Q: How can an antibody grip a surface where greasy and aromatic side chains lie among charges and exposed backbone? The target is a bacterial GIY-YIG domain-containing protein.

Target: MHYLYIIYSTRLDRYYIGACKDILQRLRRHNSQHRGFTGKADDWHLVYHEAITSKTAAMAREREIKSWKSRRMVENLIAGT

Starting Fv: VH: EVQLVQSGAEVKKPGASVKVSCKASGYTFTDYPIHWVRQAPGQGLEWIGGIIFFLGRAIYRRKFQGRVTMTADTSTSTVYMELSSLRSEDTAVYYCAREDNTKFDYWGQGTLVTVSS VL: DVQVTQSPSSLSASVGDRVTITCRSSQSINDELALLLTSWYLHKPGKAPQLLIYELSNRASGVPDRFSGSGSGTDFTLTISSLQPEDFATYYCMQPLNLRYTFGQGTKVEIK

Predicted starting complex, target first:
């Protein structure tokens, strides 16, 4: 099972979109001190996910959502509208 | 320290509306969503919806879509739930609750709403 | 909508008994993450609900260690290892799905 996921940081007021097999493990990595985009905060939490059976489909879904380049559209997805 | 204090009991007739308030204190108001949950007599807990501050909007259970509106006044740290077109089955105790990452950790004392003809 | 079913609907027990309550989700096994975010609540008449367990098995602050949660697949359990007088109440599980929430129908634990 693969997942498309969206996490949010209150400190940064920012979303991050990713795809993985194990969200909880990935979330711990996002909240660790590291040099990537999410390493700027340690308060990331899950706000949205979709269970997807194919790795290829999960990555395609991630690219689709990132391609919107729109915070409002991401928020509409999270809210289910 | 964290407290959610709700407005007092209401008695309404069918077809009317009710607006219940929930005043939060002891934490940064906009850091946590606030949800509404009700319990009708002899029934279980039922989630109605919630205000999700980081989205700047409310999310409602489909059953209540169109009859419920949830709003917030950040200057007074108060959320409101308004339920319209009231029916006798809307008689319940209504609770507000603070969400901390998928769990409801603090609850208001409850507000009894009675709908009777 | 996710459906959540508790069993039993009610039970009678004595102080000192071991009590087990089961919660089952209509959520399929293809979304194990939603299941791992299950929480449990205690509710007494005239009082607000109280959080007991979150994220399947973590006790909330101030909750005695006689309460424990576990589960796998679609089934989760709340266990009270030695029932105390203050534990006679109705218990609810709750399951999140993307900012929406579903409670089980509740399990009333009554004095025998």
């Amino acid at each position: 099972m693969h997942y498309l996921y969206i996490i949010y940081s209150t400190r940064l007021d920012r979303y991050y979109i990713g795809a993985c097999k194990d969200i909880l493990q990935r979330l711990r990595r996002h909240n660790s001190q590291h040099r990537g985009f999410t390493g700027k905060a340690d308060d990331w939490h899950l706000v949205y996910h979709e269970a997807i059976t194919s790795k290829t489909a999960a990555m395609a879904r991630e690219r689709e959502i990132k391609s919107w380049k729109s915070r409002r559209m991401v928020e509409n997805l999270i809210a289910g509208t | 320290e964290v407290q959610l204090v709700q407005s007092g009991a209401e008695v309404k007739k069918p077809g009317a509306s009710v607006k219940v308030s929930c005043k939060a204190s002891g934490y940064t108001f906009t850091d946590y969503p606030i949800h509404w949950v009700r319990q009708a007599p002899g029934q279980g807990l039922e989630w109605i919806g919630g205000i999700i501050f980081f989205l700047g909007r409310a999310i409602y259970r489909r059953k209540f879509q169109g009859r419920v509106t949830m709003t917030a006044d950040t200057s007074t740290s108060t959320v409101y739930m308004e339920l319209s077109s009231l029916r006798s089955e809307d008689t319940a105790v209504y609770y507000c609750a603070r969400e901390d990452n998928t769990k409801f950790d603090y609850w208001g004392q409850g507000t009894l709403v009675t709908v009777s003809s | 909508d996710v459906q959540v079913t508790q069993s039993p609907s009610s039970l009678s027990a004595s102080v000192g008994d071991r009590v087990t309550i089961t919660c089952r989700s209509s959520q399929s096994i293809n979304d194990e993450l939603a299941l791992l975010l299950t929480s449990w609540y205690l509710h007494k008449p005239g009082k607000a609900p109280q959080l007991l367990i979150y994220e399947l098995s973590n006790r909330a602050s101030g909750v005695p260690d006689r309460f424990s949660g576990s589960g796998s697949g679609t089934d989760f359990t709340l266990t009270i290892s030695s029932l105390q007088p203050e534990d006679f109440a109705t218990y609810y599980c709750m399951q999140p799905l993307n900012l929406r929430y579903t409670f089980g129908q509740g399990t009333k634990v009554e004095i025998k």

A: It must cover the nonpolar parts while giving buried polar groups a partner in place of water. All structures and binding effects here are computed, not measured, and may be mistaken. Numbering is sequential along each chain; binder residues carry VH or VL, and the others are the target's. The parent is the best design so far.

Q: What does VL L33Y do in CDR-L1?

A: Predicted affinity holds level, so the parent stays. Tyrosine keeps leucine's contacts with I23, L24 and H49, trades L46 for Y3, and hydrogen-bonds to D22 and the I23 backbone. Losing the backbone bond from VH F54 to Y15 may offset those gains.

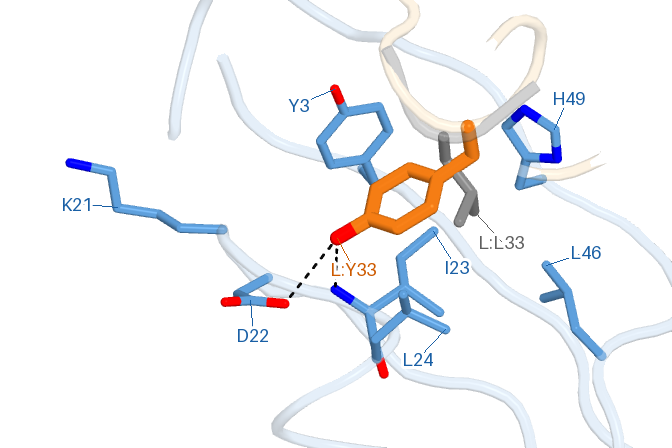
VL L33Y beside target Y3, D22, I23, L24 and H49, with the old side chain gray, the new orange and the target blue. In every panel, a dashed line is a polar contact in that particular model; the discussion ignores those that don't recur across predictions.

Q: And VL N30W, D31A and R100I together?

A: They are expected to reduce affinity. Tryptophan gives up M1 and only grazes Y3 and H49, alanine loses aspartate's hydrogen bond to H49, and isoleucine loses arginine's to the A79 backbone. The missing bonds are plausible causes, though no change is isolated.

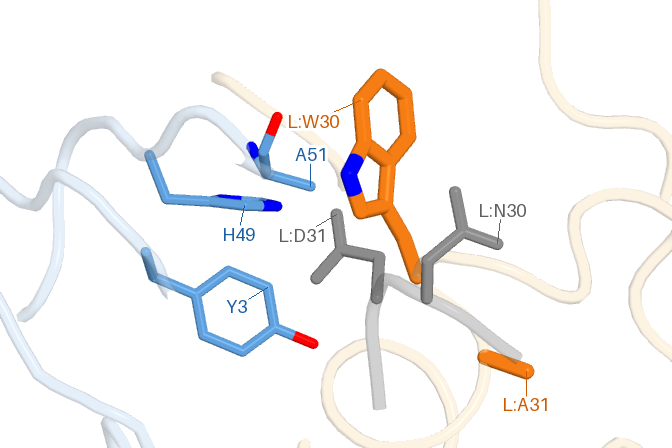
VL N30W and D31A near target Y3, H49 and A51, with the old binder overlaid on the new pose.

Q: What about VL N30I alone?

A: It ties with the parent in the prediction and is not kept. Asparagine rests against M1, whereas isoleucine hardly reaches it, suggesting that this contact matters little.

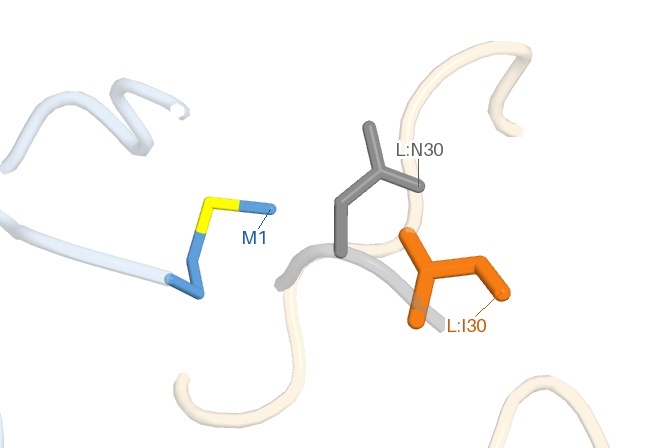
VL N30I beside target M1.

Q: How does VH L55D fare in CDR-H2?

A: It comes out behind in the prediction. Leucine lies against E75 and I78; aspartate loses that packing and brings a negative charge near E75, probably causing repulsion. Neighbouring VH F54 also loses Y8 and Y15, and a new salt bridge from VH D31 to R11 apparently cannot compensate.

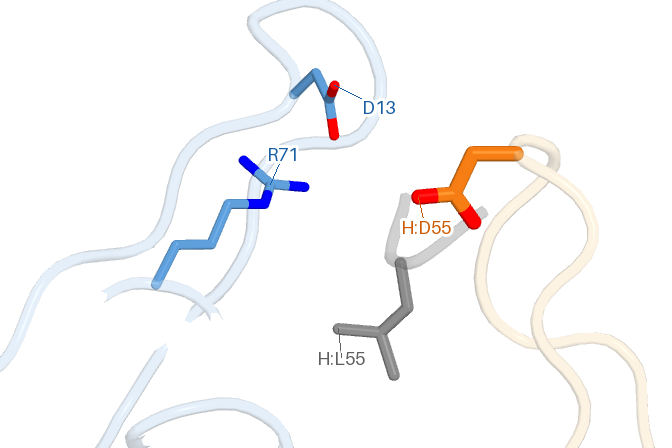
VH L55D with target D13 and R71, the old binder overlaid on the new pose.

Q: And VL L36F?

A: Expected affinity is about the same, and the parent stands. Phenylalanine settles against L24, which leucine only brushes, and VH N101 meets H45. However, VL N30 leaves M1 and VL D31 loses its bond to H49, perhaps cancelling the benefit.

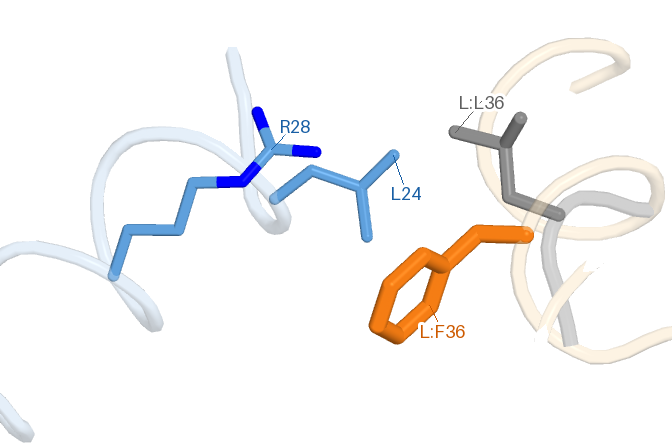
VL L36F near target L24 and R28, the old binder overlaid on the new pose.

Q: What happens with VH T102Q in CDR-H3?

A: It is expected to enhance affinity and becomes the parent. Threonine has no stable contact, while the longer glutamine hydrogen-bonds to the backbone of L46, in a target strand. Its reach may explain the gain, although VL E32 also acquires a backbone bond to Y3.

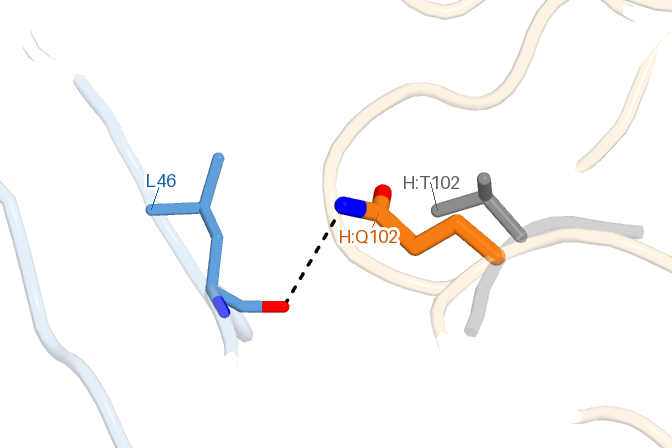
VH T102Q beside target L46.

Q: And VH I59P?

A: This variant falls far behind in the prediction. Isoleucine sits against A79, but the proline variant has no reliable pose to inspect. Proline restricts the backbone and lacks an amide hydrogen, so it may distort CDR-H2.

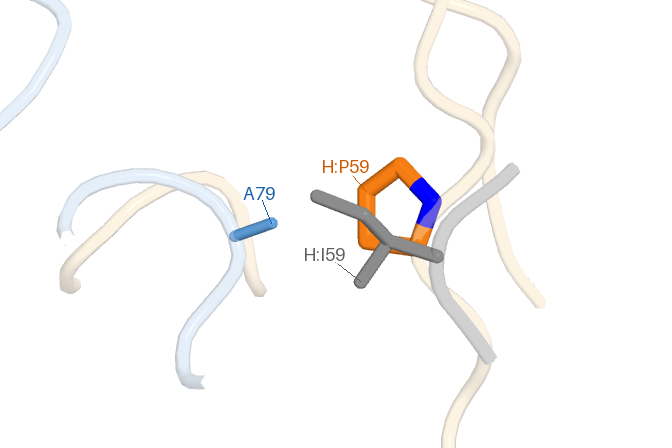
VH I59P with target A79.

Q: What of VH N101T with VL N30F and E32L?

A: Together they are expected to reduce affinity. Threonine retains H45, and phenylalanine retains M1 while adding a backbone bond to Y3. Leucine loses glutamate's backbone bond to Y3, VL D31 leaves A51, and VL L33 leaves Y3. CDR-L1 may sit less snugly, but no single change can be blamed.

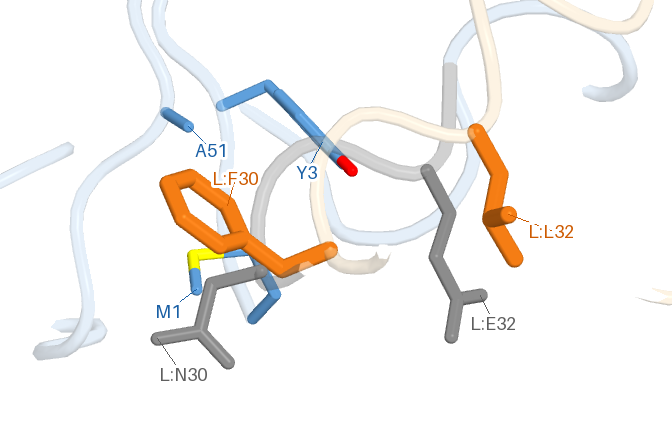
VL N30F and E32L near target M1, Y3 and A51.

Q: How about VL L36Q?

A: It comes out ahead in the prediction and is carried forward. Leucine skims L24 and glutamine makes no lasting contact, so the contacts do not explain the gain.

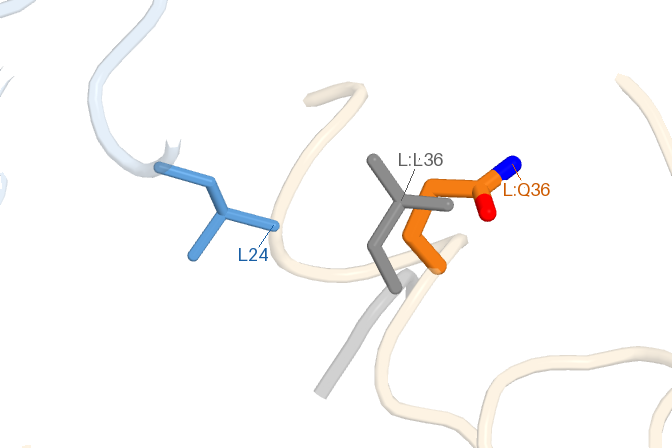
VL L36Q near target L24.

Q: And VH F54T and I59M with VL D31V?

A: A large drop in affinity is predicted. In the parent, VH F54 covers H45 and V47 and makes a backbone bond to T10, VH I59 meets A79, and VL D31 bonds to H49. Losing the aromatic ring or the carboxylate could matter, but the variant's pose is too uncertain to tell.

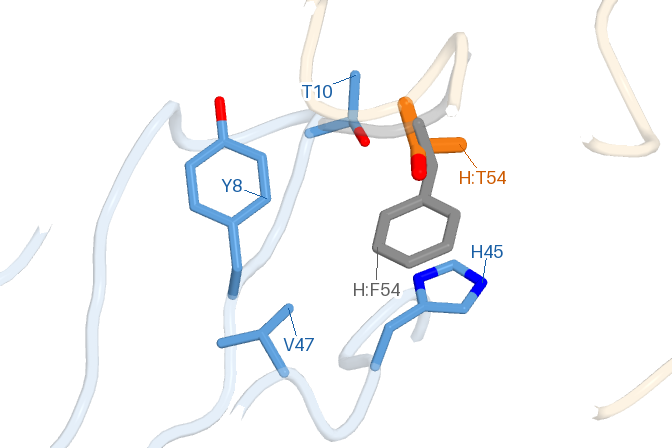
VH F54T overlaid on the parent's pose, with target Y8, T10, H45 and V47.

Q: What does the reversal VH Q102T do?

A: It comes out behind in the prediction, so glutamine stays. Neither residue contacts the target consistently in this comparison, so the earlier bond to L46 may not fully explain the preference.

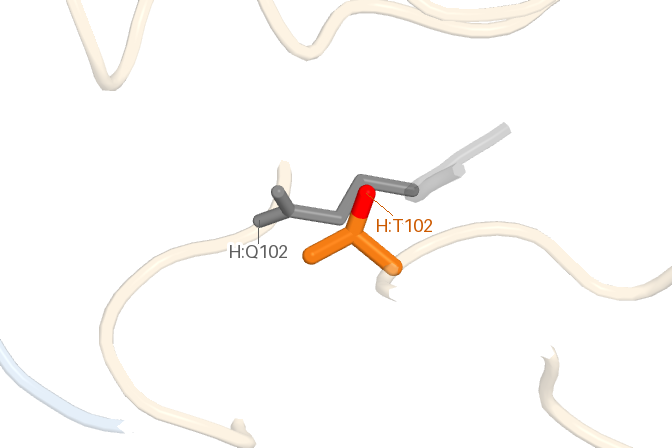
VH Q102T, with no target residue close enough to draw.

Q: What about VL E32P, L33F and L99F?

A: The combination is expected to enhance affinity and becomes the parent. Proline meets M1, and the backbone bond to Y3 passes from VL E32 to VL F33, which adds packing against Y3 and L46 to that against I23, L24 and H49. In CDR-L3, VL F99 keeps V47 and adds I78, while VL N98 loses one bond to H49. Broader nonpolar coverage probably helps, but the credit belongs to the set.

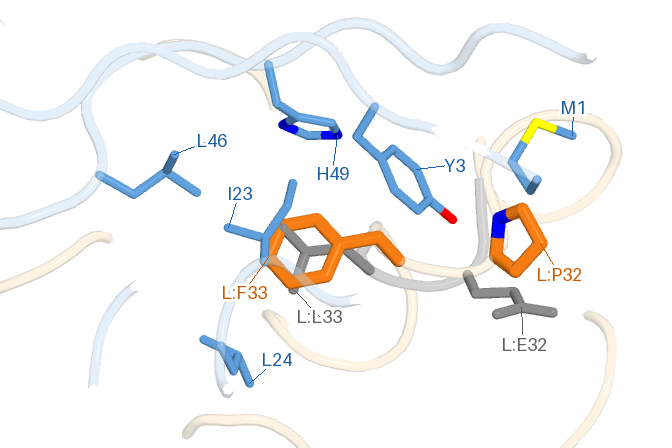
VL L33F and E32P among target M1, Y3, I23, L24, L46 and H49.

Q: And VL D31I, P32M and N98F?

A: They land far behind in the prediction. Isoleucine loses the bond to H49, methionine loses M1, and phenylalanine touches Y48 and H49 without asparagine's bond to the H49 backbone. VL F33 also loses its bond to Y3. Nonpolar bulk seems a poor substitute for these polar links.

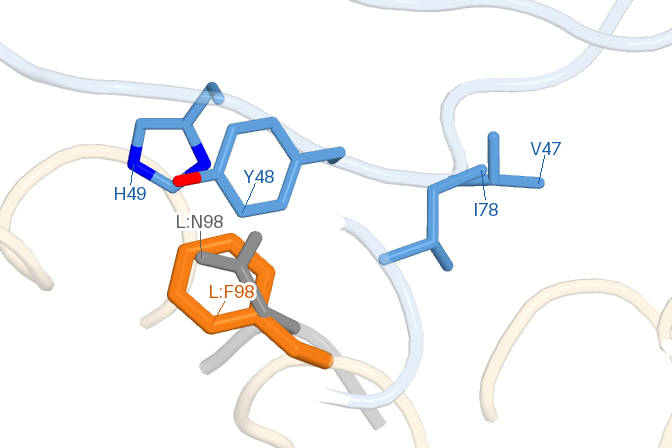
VL N98F beside target V47, Y48, H49 and I78.

Q: What does VL D31V do by itself?

A: It is expected to reduce affinity. Aspartate bonds to H49 and touches A51; valine holds neither. VL N98 regains a bond to H49 without rescuing the variant, suggesting that the carboxylate is a valuable partner for this histidine.

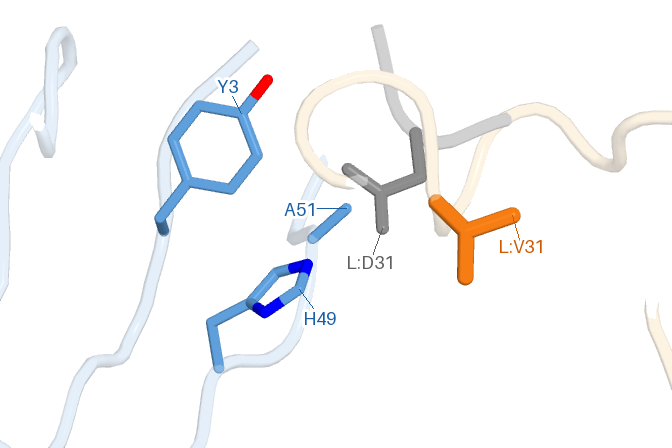
VL D31V near target Y3, H49 and A51.

Q: And VL N30F, F33W and R100H?

A: The prediction puts this variant far behind. The new phenylalanine only grazes M1 and A51, as asparagine does, and tryptophan keeps the contacts of VL F33. Histidine loses arginine's bond to the A79 backbone. That loss or tryptophan's bulk may contribute, but the contacts hardly explain so large a drop.

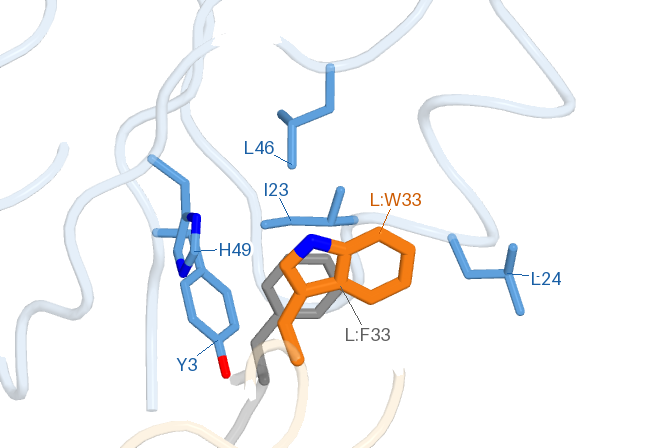
VL F33W among target Y3, I23, L24, L46 and H49.

Q: How does VL N98R fare?

A: Predicted affinity is essentially unchanged, and the parent stays. Arginine keeps Y48 but loses the bond to the H49 backbone. New contacts may compensate: VH D31 touches T10, and VH Q102 bonds to the L46 backbone.

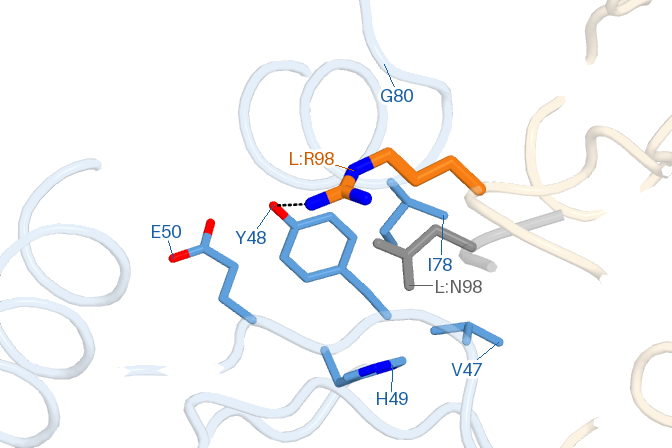
VL N98R near target V47, Y48, H49 and E50.

Q: Which design is best overall?

A: The one carrying VH T102Q and VL E32P, L33F, L36Q and L99F. It comes out far ahead of the start in the prediction, with a confidently modelled interface.

Final Fv: VH: EVQLVQSGAEVKKPGASVKVSCKASGYTFTDYPIHWVRQAPGQGLEWIGGIIFFLGRAIYRRKFQGRVTMTADTSTSTVYMELSSLRSEDTAVYYCAREDNQKFDYWGQGTLVTVSS VL: DVQVTQSPSSLSASVGDRVTITCRSSQSINDPFALQLTSWYLHKPGKAPQLLIYELSNRASGVPDRFSGSGSGTDFTLTISSLQPEDFATYYCMQPLNFRYTFGQGTKVEIK

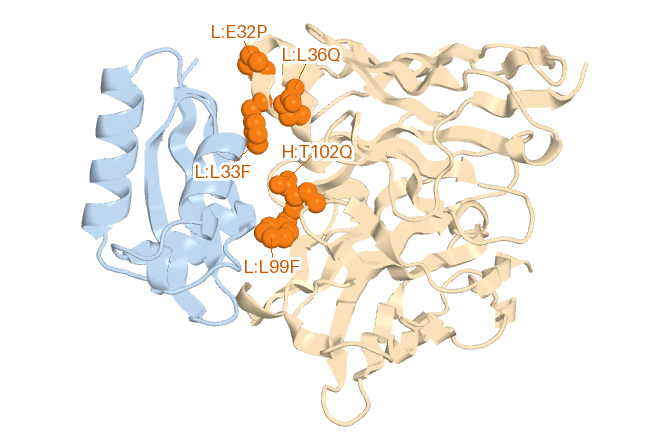
The final complex, with the target pale blue, the binder pale orange and the changed side chains as orange spheres.

Q: What does this target want from a binder?

A: The predictions favor nonpolar cover across its strands and helices: VL F33 over Y3, I23, L24, L46 and H49, VL F99 on V47 and I78, and VL P32 on M1, these three supported as a set. VH F54 covers Y8, Y15 and V47, VH L55 meets E75 and I78, and VH I59 meets A79.

They also favor hydrogen-bonding partners, most clearly VL D31 for H49. VH R57 bonds to N76 and VL R100 to the A79 backbone, though neither is changed alone. Glutamine is preferred at VH 102 and VL 36 for less certain reasons. They disfavor an acid at VH 55 near E75, proline at VH 59, and nonpolar replacements for VL D31.